The target is a four-helix bundle protein from Veillonellaceae: MDHKDLIVWQKAILLTQVIYSLTKQFPRDEVFGLTNQIRRAVISVPSNIAEGFNRGSDKEFIYFLKVAKGSAAEVETQLIISKKLNYINDDDVKPALDLYNEIVRMLGTLIIKIEKKLERKADL

The starting binder is a nanobody, numbered sequentially along its chain: QVQLQESGGGLVQAGGSLRLSCAASGSGSFFDLMTWYRQAPGKQREWVATMVLNISKLYASSVEGRFTLSRDNAKNTVYLQMNSLKPEDTAVYYCNLKDGRDRYWGQGTQVTVSS

The predicted pose of the binder on its target:
């Protein structure tokens, strides 16, 4: 049982690769601006999934999964900004947004599953 | 100067298979993204599948499980194996290569799936 076996973690790694590839076309004056910001946000998604998994408690796992979900929303926001600034177009963004949506659905499902597990334990 | 040449389109009956090829010439053996899009008459262009950093594979939900990306490194060619084809897969299929700031498009290849 390793965090690398989690499908959501694997998808988050893939999203990171997509974002790094897409942001290569951003203007050079964004290197310390939007490029840096979106790359940091996307790296945080799989990093927080891995950290939560390896902390060993269900409460901590939920906490880090929620942080990962927040970082994913930051990536989505920055993709929307990038499109509105004409750094990327609709064709470019679609694979990343579809993957983002899949990741958020998986994180939400996993969080709810663990929360229900904790509720059952508290009732006992 | 990078040029993309698509091939492998054609007419096939529903349930059949086709393999599309996207051959890149004038580029190195590495690219950031190689993506298949399709456009049916009267519809907006639709994302189908992307190969990321020559290795990782990402599919639209409408084709996942039926379509498979692969690569021949020696030929610098990406393939789209399309199985269990449906009439709604009928479209012109385009490959796109993105390498850094550079973007290249192929000419498109027609896929027609009859019922």

The site is mostly helical. One stretch of the target presents Leu14, Gln17, Val18, Ser21, Leu22, Lys24, Gln25, Phe26 and Arg28; another presents Asp91, Asp92, Lys94, Pro95, Asp98 and Leu99. Every structure and effect on binding here is computed, not measured. Each design is made from, and compared with, the best so far, called the template. Replacements are always in the binder.

How is predicted binding affected by Thr50Ile/Leu58Pro?

Result: Very negatively. The model can no longer place the binder reliably. Framing the target's Pro95 are the binder's Thr50, which grazes it, and Leu58, which also covers Leu14 and Leu99. Proline may sacrifice that cover and distort the CDR2 strand, though Ile50 could contribute.

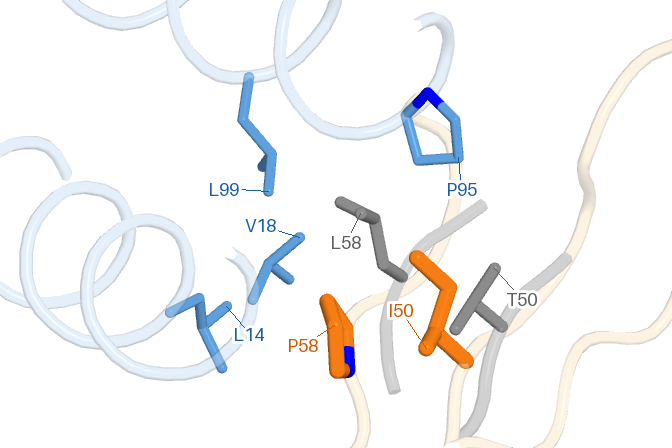
Thr50Ile/Leu58Pro near target Leu14, Val18, Pro95 and Leu99, with old side chains gray, new ones orange and target residues blue. Throughout, dashed lines are the polar contacts of just the one model drawn; the text counts only contacts that most of the models share.

Could you say whether Gly100Lys/Arg101Pro is predicted to favour binding?

Result: It is strongly unfavourable, with no dependable complex. In CDR3, Arg101 lies against the target's Gln25 and hydrogen-bonds to the Phe26 backbone, which proline cannot do. Lys100 also adds bulk and positive charge near the target's Lys24.

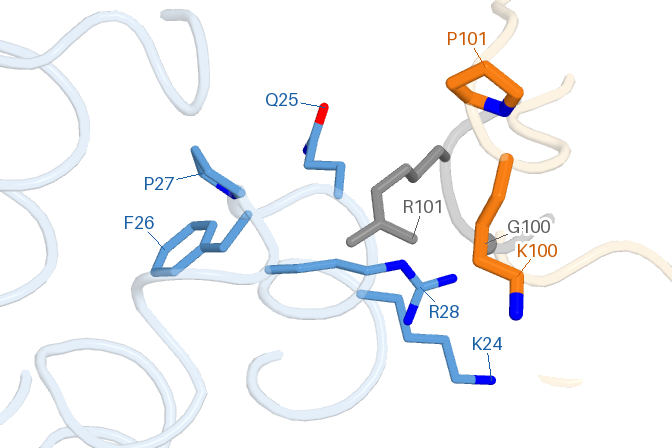
Gly100Lys/Arg101Pro beside target Lys24, Gln25, Phe26 and Arg28.

Up, down or flat: where does predicted binding go with Leu53Arg/Lys57Thr?

Result: Up, and this becomes the template. In CDR2, position 53 trades contact with the target's Gln17 for a place near the like-charged Lys24, while position 57 still only brushes Leu14. Neither explains the gain. Elsewhere, the binder's Lys98 settles against Asp92 and its Arg103 hydrogen-bonds to Gln25, although Val52 loses Val18.

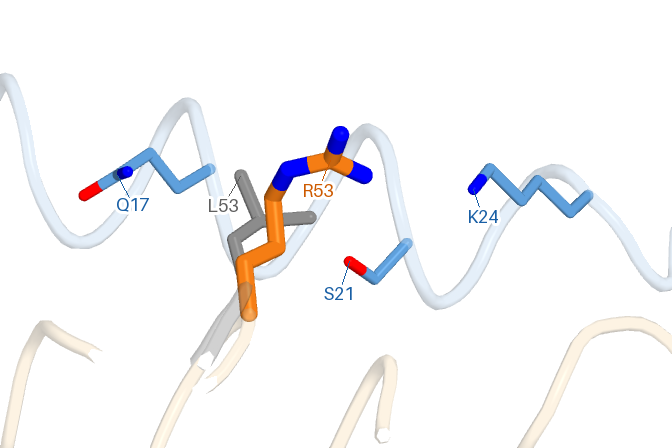
Leu53Arg with target Gln17, Ser21 and Lys24.

What does Val52Thr/Leu58Ile do to modelled affinity?

Result: It lowers it. Val52 rests against the target's Gln17, whereas the more polar threonine hardly reaches it. Ile58 keeps Leu14 and Leu99 but gives up Val18 and Pro95. Thinner coverage of this greasy patch is a plausible cause.

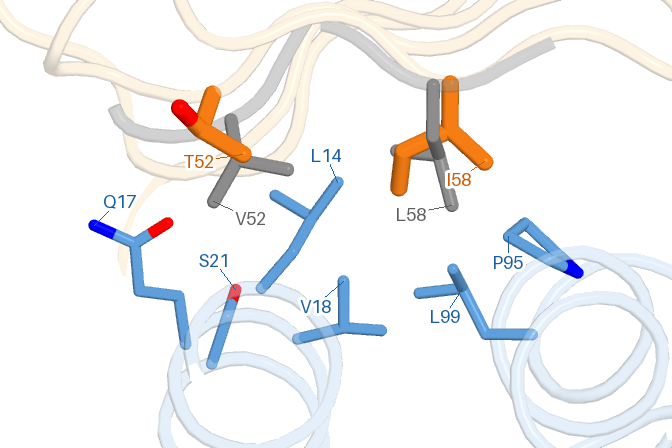
Val52Thr/Leu58Ile among target Leu14, Gln17, Val18, Pro95 and Leu99.

Would Lys98Arg/Arg101Tyr be predicted to bind better or worse than the template?

Result: Far worse, and its placement is uncertain. The binder's Lys98 forms a salt bridge with the target's Asp92; arginine keeps the charge but is bulkier. Tyr101 may be unable to copy arginine's bond to the Phe26 backbone. Either could be responsible.

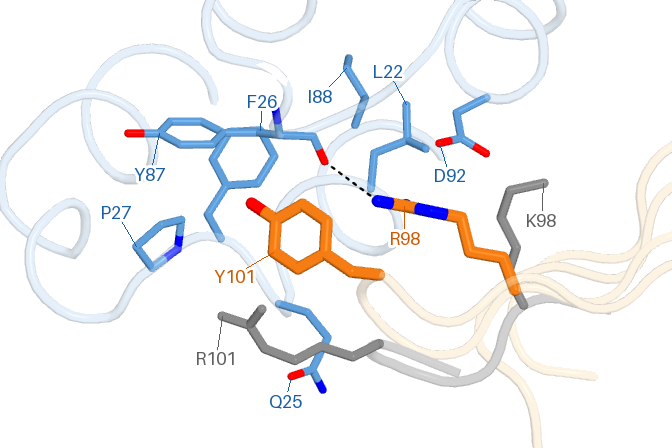
Lys98Arg/Arg101Tyr near target Leu22, Gln25, Phe26 and Asp92.

Would Leu33Gly be expected to raise or lower binding?

Result: Lower it sharply, leaving no credible arrangement. Leu33, in CDR1, sits against the target's Ser21 and Leu22. This lone replacement removes the side chain, probably opening a gap and loosening the loop.

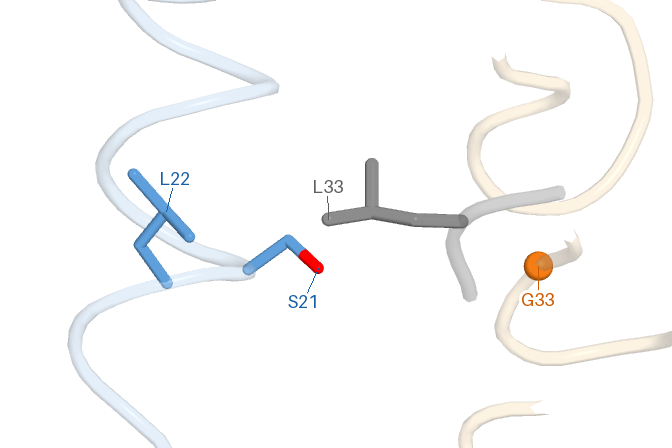
Leu33Gly opposite target Ser21 and Leu22.

How does computed binding respond to Thr57Ser/Arg101Leu?

Result: It falls steeply, and the complex is poorly defined. Thr57 scarcely meets the target's Leu14, so suspicion falls on Leu101, whose side chain cannot hydrogen-bond to the Phe26 backbone.

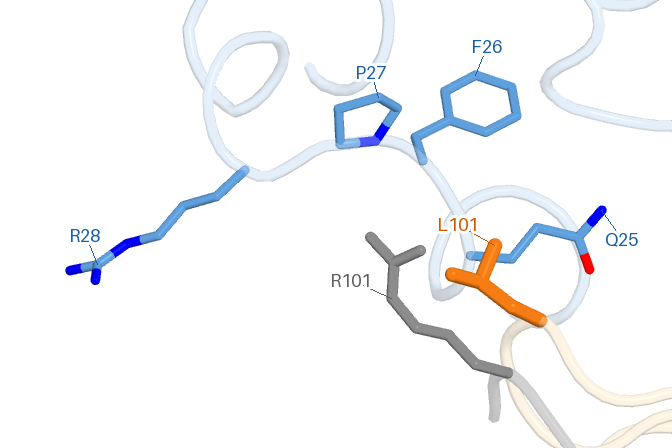
Arg101Leu beside target Gln25, Phe26, Pro27 and Arg28.

Is Leu33Glu/Val52Thr a favourable change in the predictions?

Result: No, it is very unfavourable, with no trustworthy fit. Glu33 would put a charge where leucine meets the target's nonpolar Leu22, which is probably costly. Thr52 also alters the contact with Gln17.

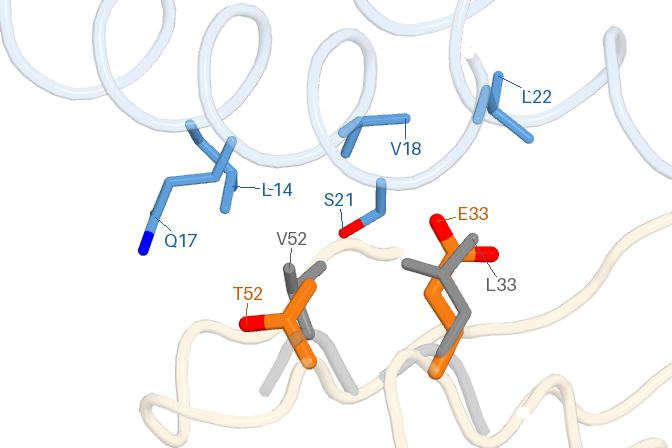
Leu33Glu/Val52Thr laid onto the earlier design's pose, with target Leu14, Gln17, Val18, Ser21 and Leu22.

Does Ser56His/Leu58Asp send predicted binding up, down or nowhere?

Result: Essentially nowhere, so the template stays. The binder shifts. His56 gives up serine's hydrogen bond to the target's Gln17 and covers Leu14, Val18 and Leu99, formerly Leu58's partners. Asp58 retains Pro95 but lies near the like-charged Asp98. Histidine may compensate by taking over leucine's role.

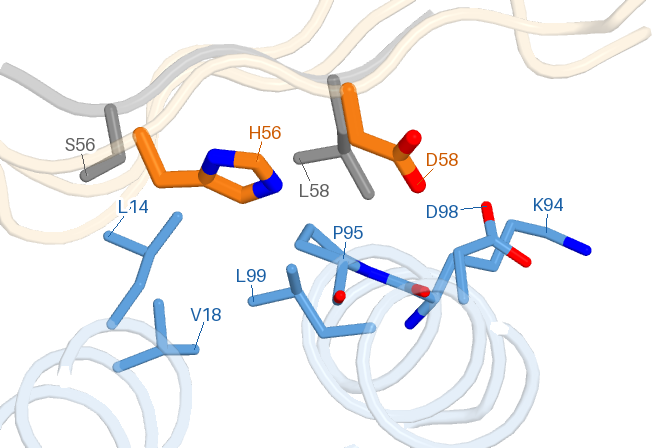
Ser56His/Leu58Asp with the old binder laid onto the new pose, near target Leu14, Val18, Pro95, Asp98 and Leu99.

What happens to predicted affinity with Leu33Arg/Arg101Met?

Result: It drops heavily, and the model finds no convincing complex. Arg33 brings charge to the contact with the target's Leu22, while Met101 lacks a donor for the Phe26 backbone. Both may hurt.

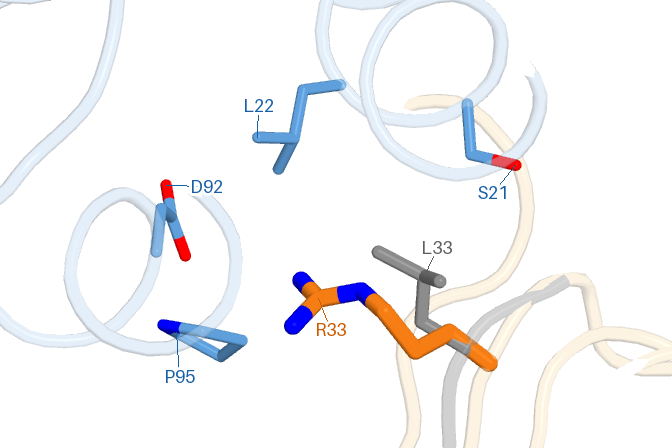
Leu33Arg laid onto the earlier design's pose, with target Ser21, Leu22, Asp92 and Pro95.

Is Asp32Glu/Arg103Leu modelled to bind better or worse than the template?

Result: Much worse, with no settled position. The binder's Asp32 touches the target's Ser21 and pairs with Lys24; glutamate may be too long there. Leu103 cannot keep arginine's bonds to Gln25 and Asp92. The two effects cannot be separated.

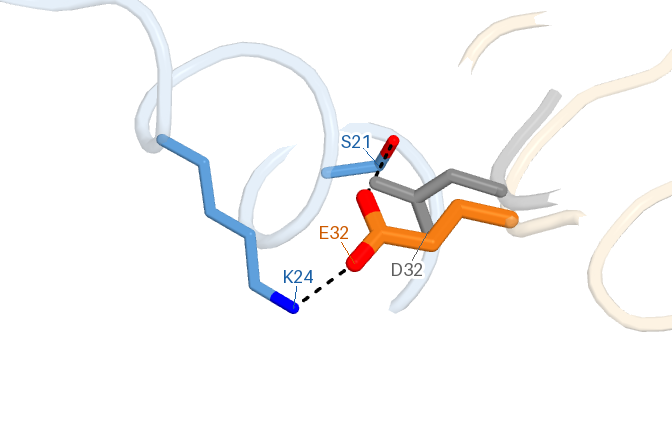
Asp32Glu facing target Ser21 and Lys24.

Should we expect Arg53Val/Lys98Phe to raise or lower binding?

Result: Lower it greatly; the docking becomes unreliable. Val53 removes a like charge near the target's Lys24, which seems harmless. Phe98, which forfeits the salt bridge to Asp92, is the likelier cause.

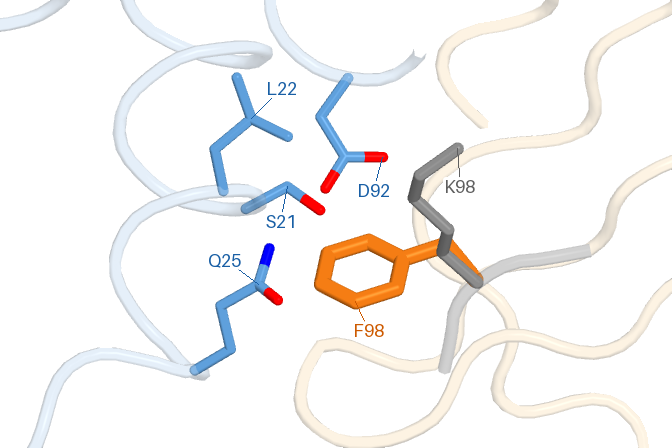
Lys98Phe among target Ser21, Leu22, Gln25 and Asp92.

How does Arg103Lys affect predicted binding?

Result: Positively, and it is carried forward. Lysine keeps both the hydrogen bond to the target's Gln25 and the salt bridge to Asp92. The binder's Val52 regains Val18, and Arg101 bonds to the Gln25 backbone. A slimmer side chain may let the neighbouring loops sit better.

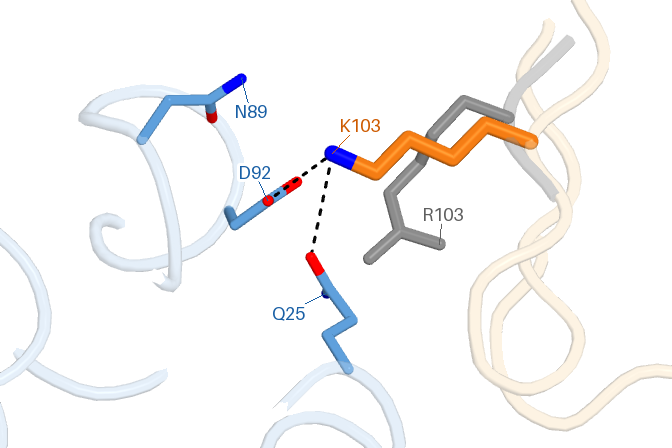
Arg103Lys with target Gln25, Asn89 and Asp92.

Do the predictions favour Val52Thr/Arg53Lys?

Result: No, it is unfavourable. Thr52 hydrogen-bonds to the target's Gln17 but loses valine's snug fit against Leu14 and Val18, apparently a poor exchange. Lys53 leaves the vicinity of Lys24 and finds no lasting partner.

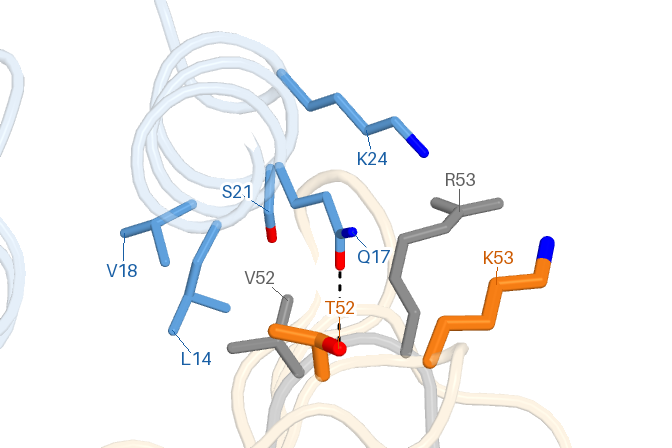
Val52Thr/Arg53Lys near target Leu14, Gln17, Val18 and Lys24.

Up, down or flat: what is the prediction for Val52Thr/Arg101Lys?

Result: Down. Thr52 only skims the target's Leu14 and Gln17. Lys101 still touches Gln25 but loses the bond to its backbone, and the binder's Leu33 slips off Leu22. Threonine at 52 recurs in poorer designs, though never alone.

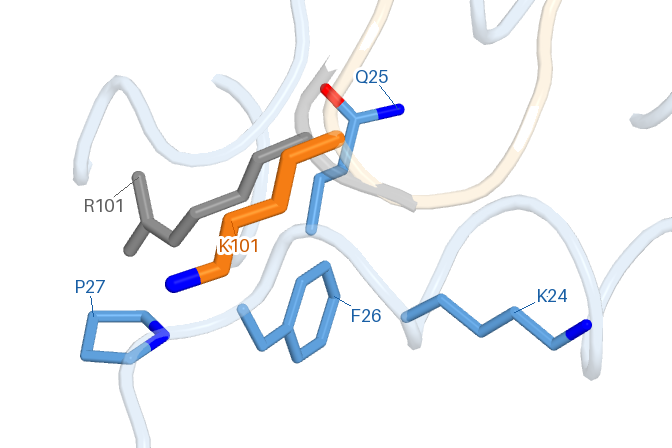
Arg101Lys beside target Lys24, Gln25, Phe26 and Pro27.

What does Leu58Ile/Lys103Thr do to computed affinity?

Result: It raises it, giving a new template. Leu58 here reaches only the target's Pro95, while isoleucine meets Leu14 and Leu99. Thr103 abandons the bonds to Gln25 and Asp92, but the binder's Lys98 now engages both, and Ser56 gains Leu14. Neither replacement can claim sole credit, but the outcome suggests that Thr52 was the burden when paired with Ile58 earlier.

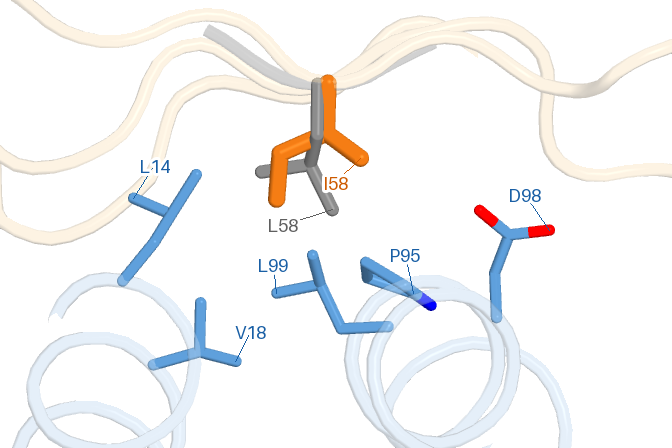
Leu58Ile among target Leu14, Val18, Pro95 and Leu99.

Would Gly100Thr be predicted to bind better or worse than the template?

Result: Far worse, with no reliable binding mode. Gly100 only just reaches the target's Ser21 and Lys24, so lost contacts explain little. CDR3 may need glycine's flexibility or small size here.

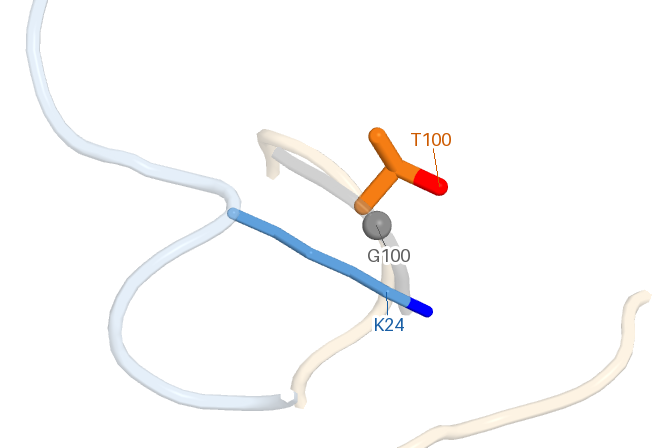
Gly100Thr next to target Lys24.

The best design carries Leu53Arg/Lys57Thr/Leu58Ile/Arg103Thr. It is predicted to bind far better than the start, with a confidently modelled interface: QVQLQESGGGLVQAGGSLRLSCAASGSGSFFDLMTWYRQAPGKQREWVATMVRNISTIYASSVEGRFTLSRDNAKNTVYLQMNSLKPEDTAVYYCNLKDGRDTYWGQGTQVTVSS

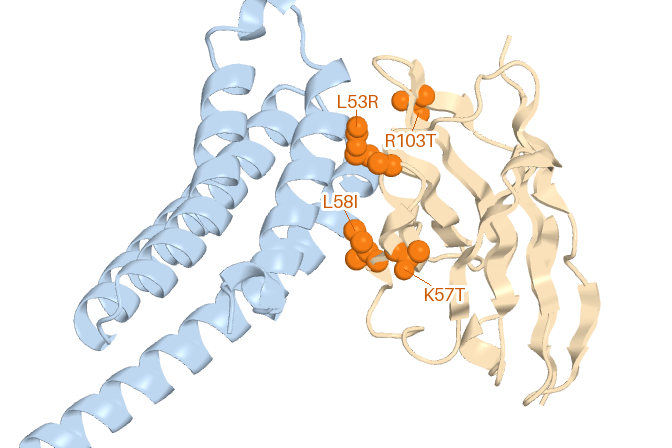
The final complex, with the target pale blue, the binder pale orange and side chains that differ from the start as orange spheres.

The predictions favour nonpolar cover for the target's exposed hydrophobic residues: Leu33 against Ser21 and Leu22, Val52 against Leu14, Gln17 and Val18, and Ile58 against Leu14 and Leu99. Around these, they favour Asp32 paired with the target's Lys24, Lys98 with Asp92 and Gln25, and Arg101 bonding to the backbone around Phe26, although these binder residues are only tested in combination. The framework's Tyr37 and Arg45 hold Asp91, and Trp47 covers Lys94, Pro95 and Asp98; none is varied. Position 103 needs no charge in the final design, and position 53 tolerates one despite nearby Lys24.

The clearest things to avoid, each shown by a lone replacement, are removing the side chain at 33 and replacing Gly100 with threonine. Paired replacements also argue against charge at 33, threonine at 52, proline at 58, and giving up Lys98 or Arg101.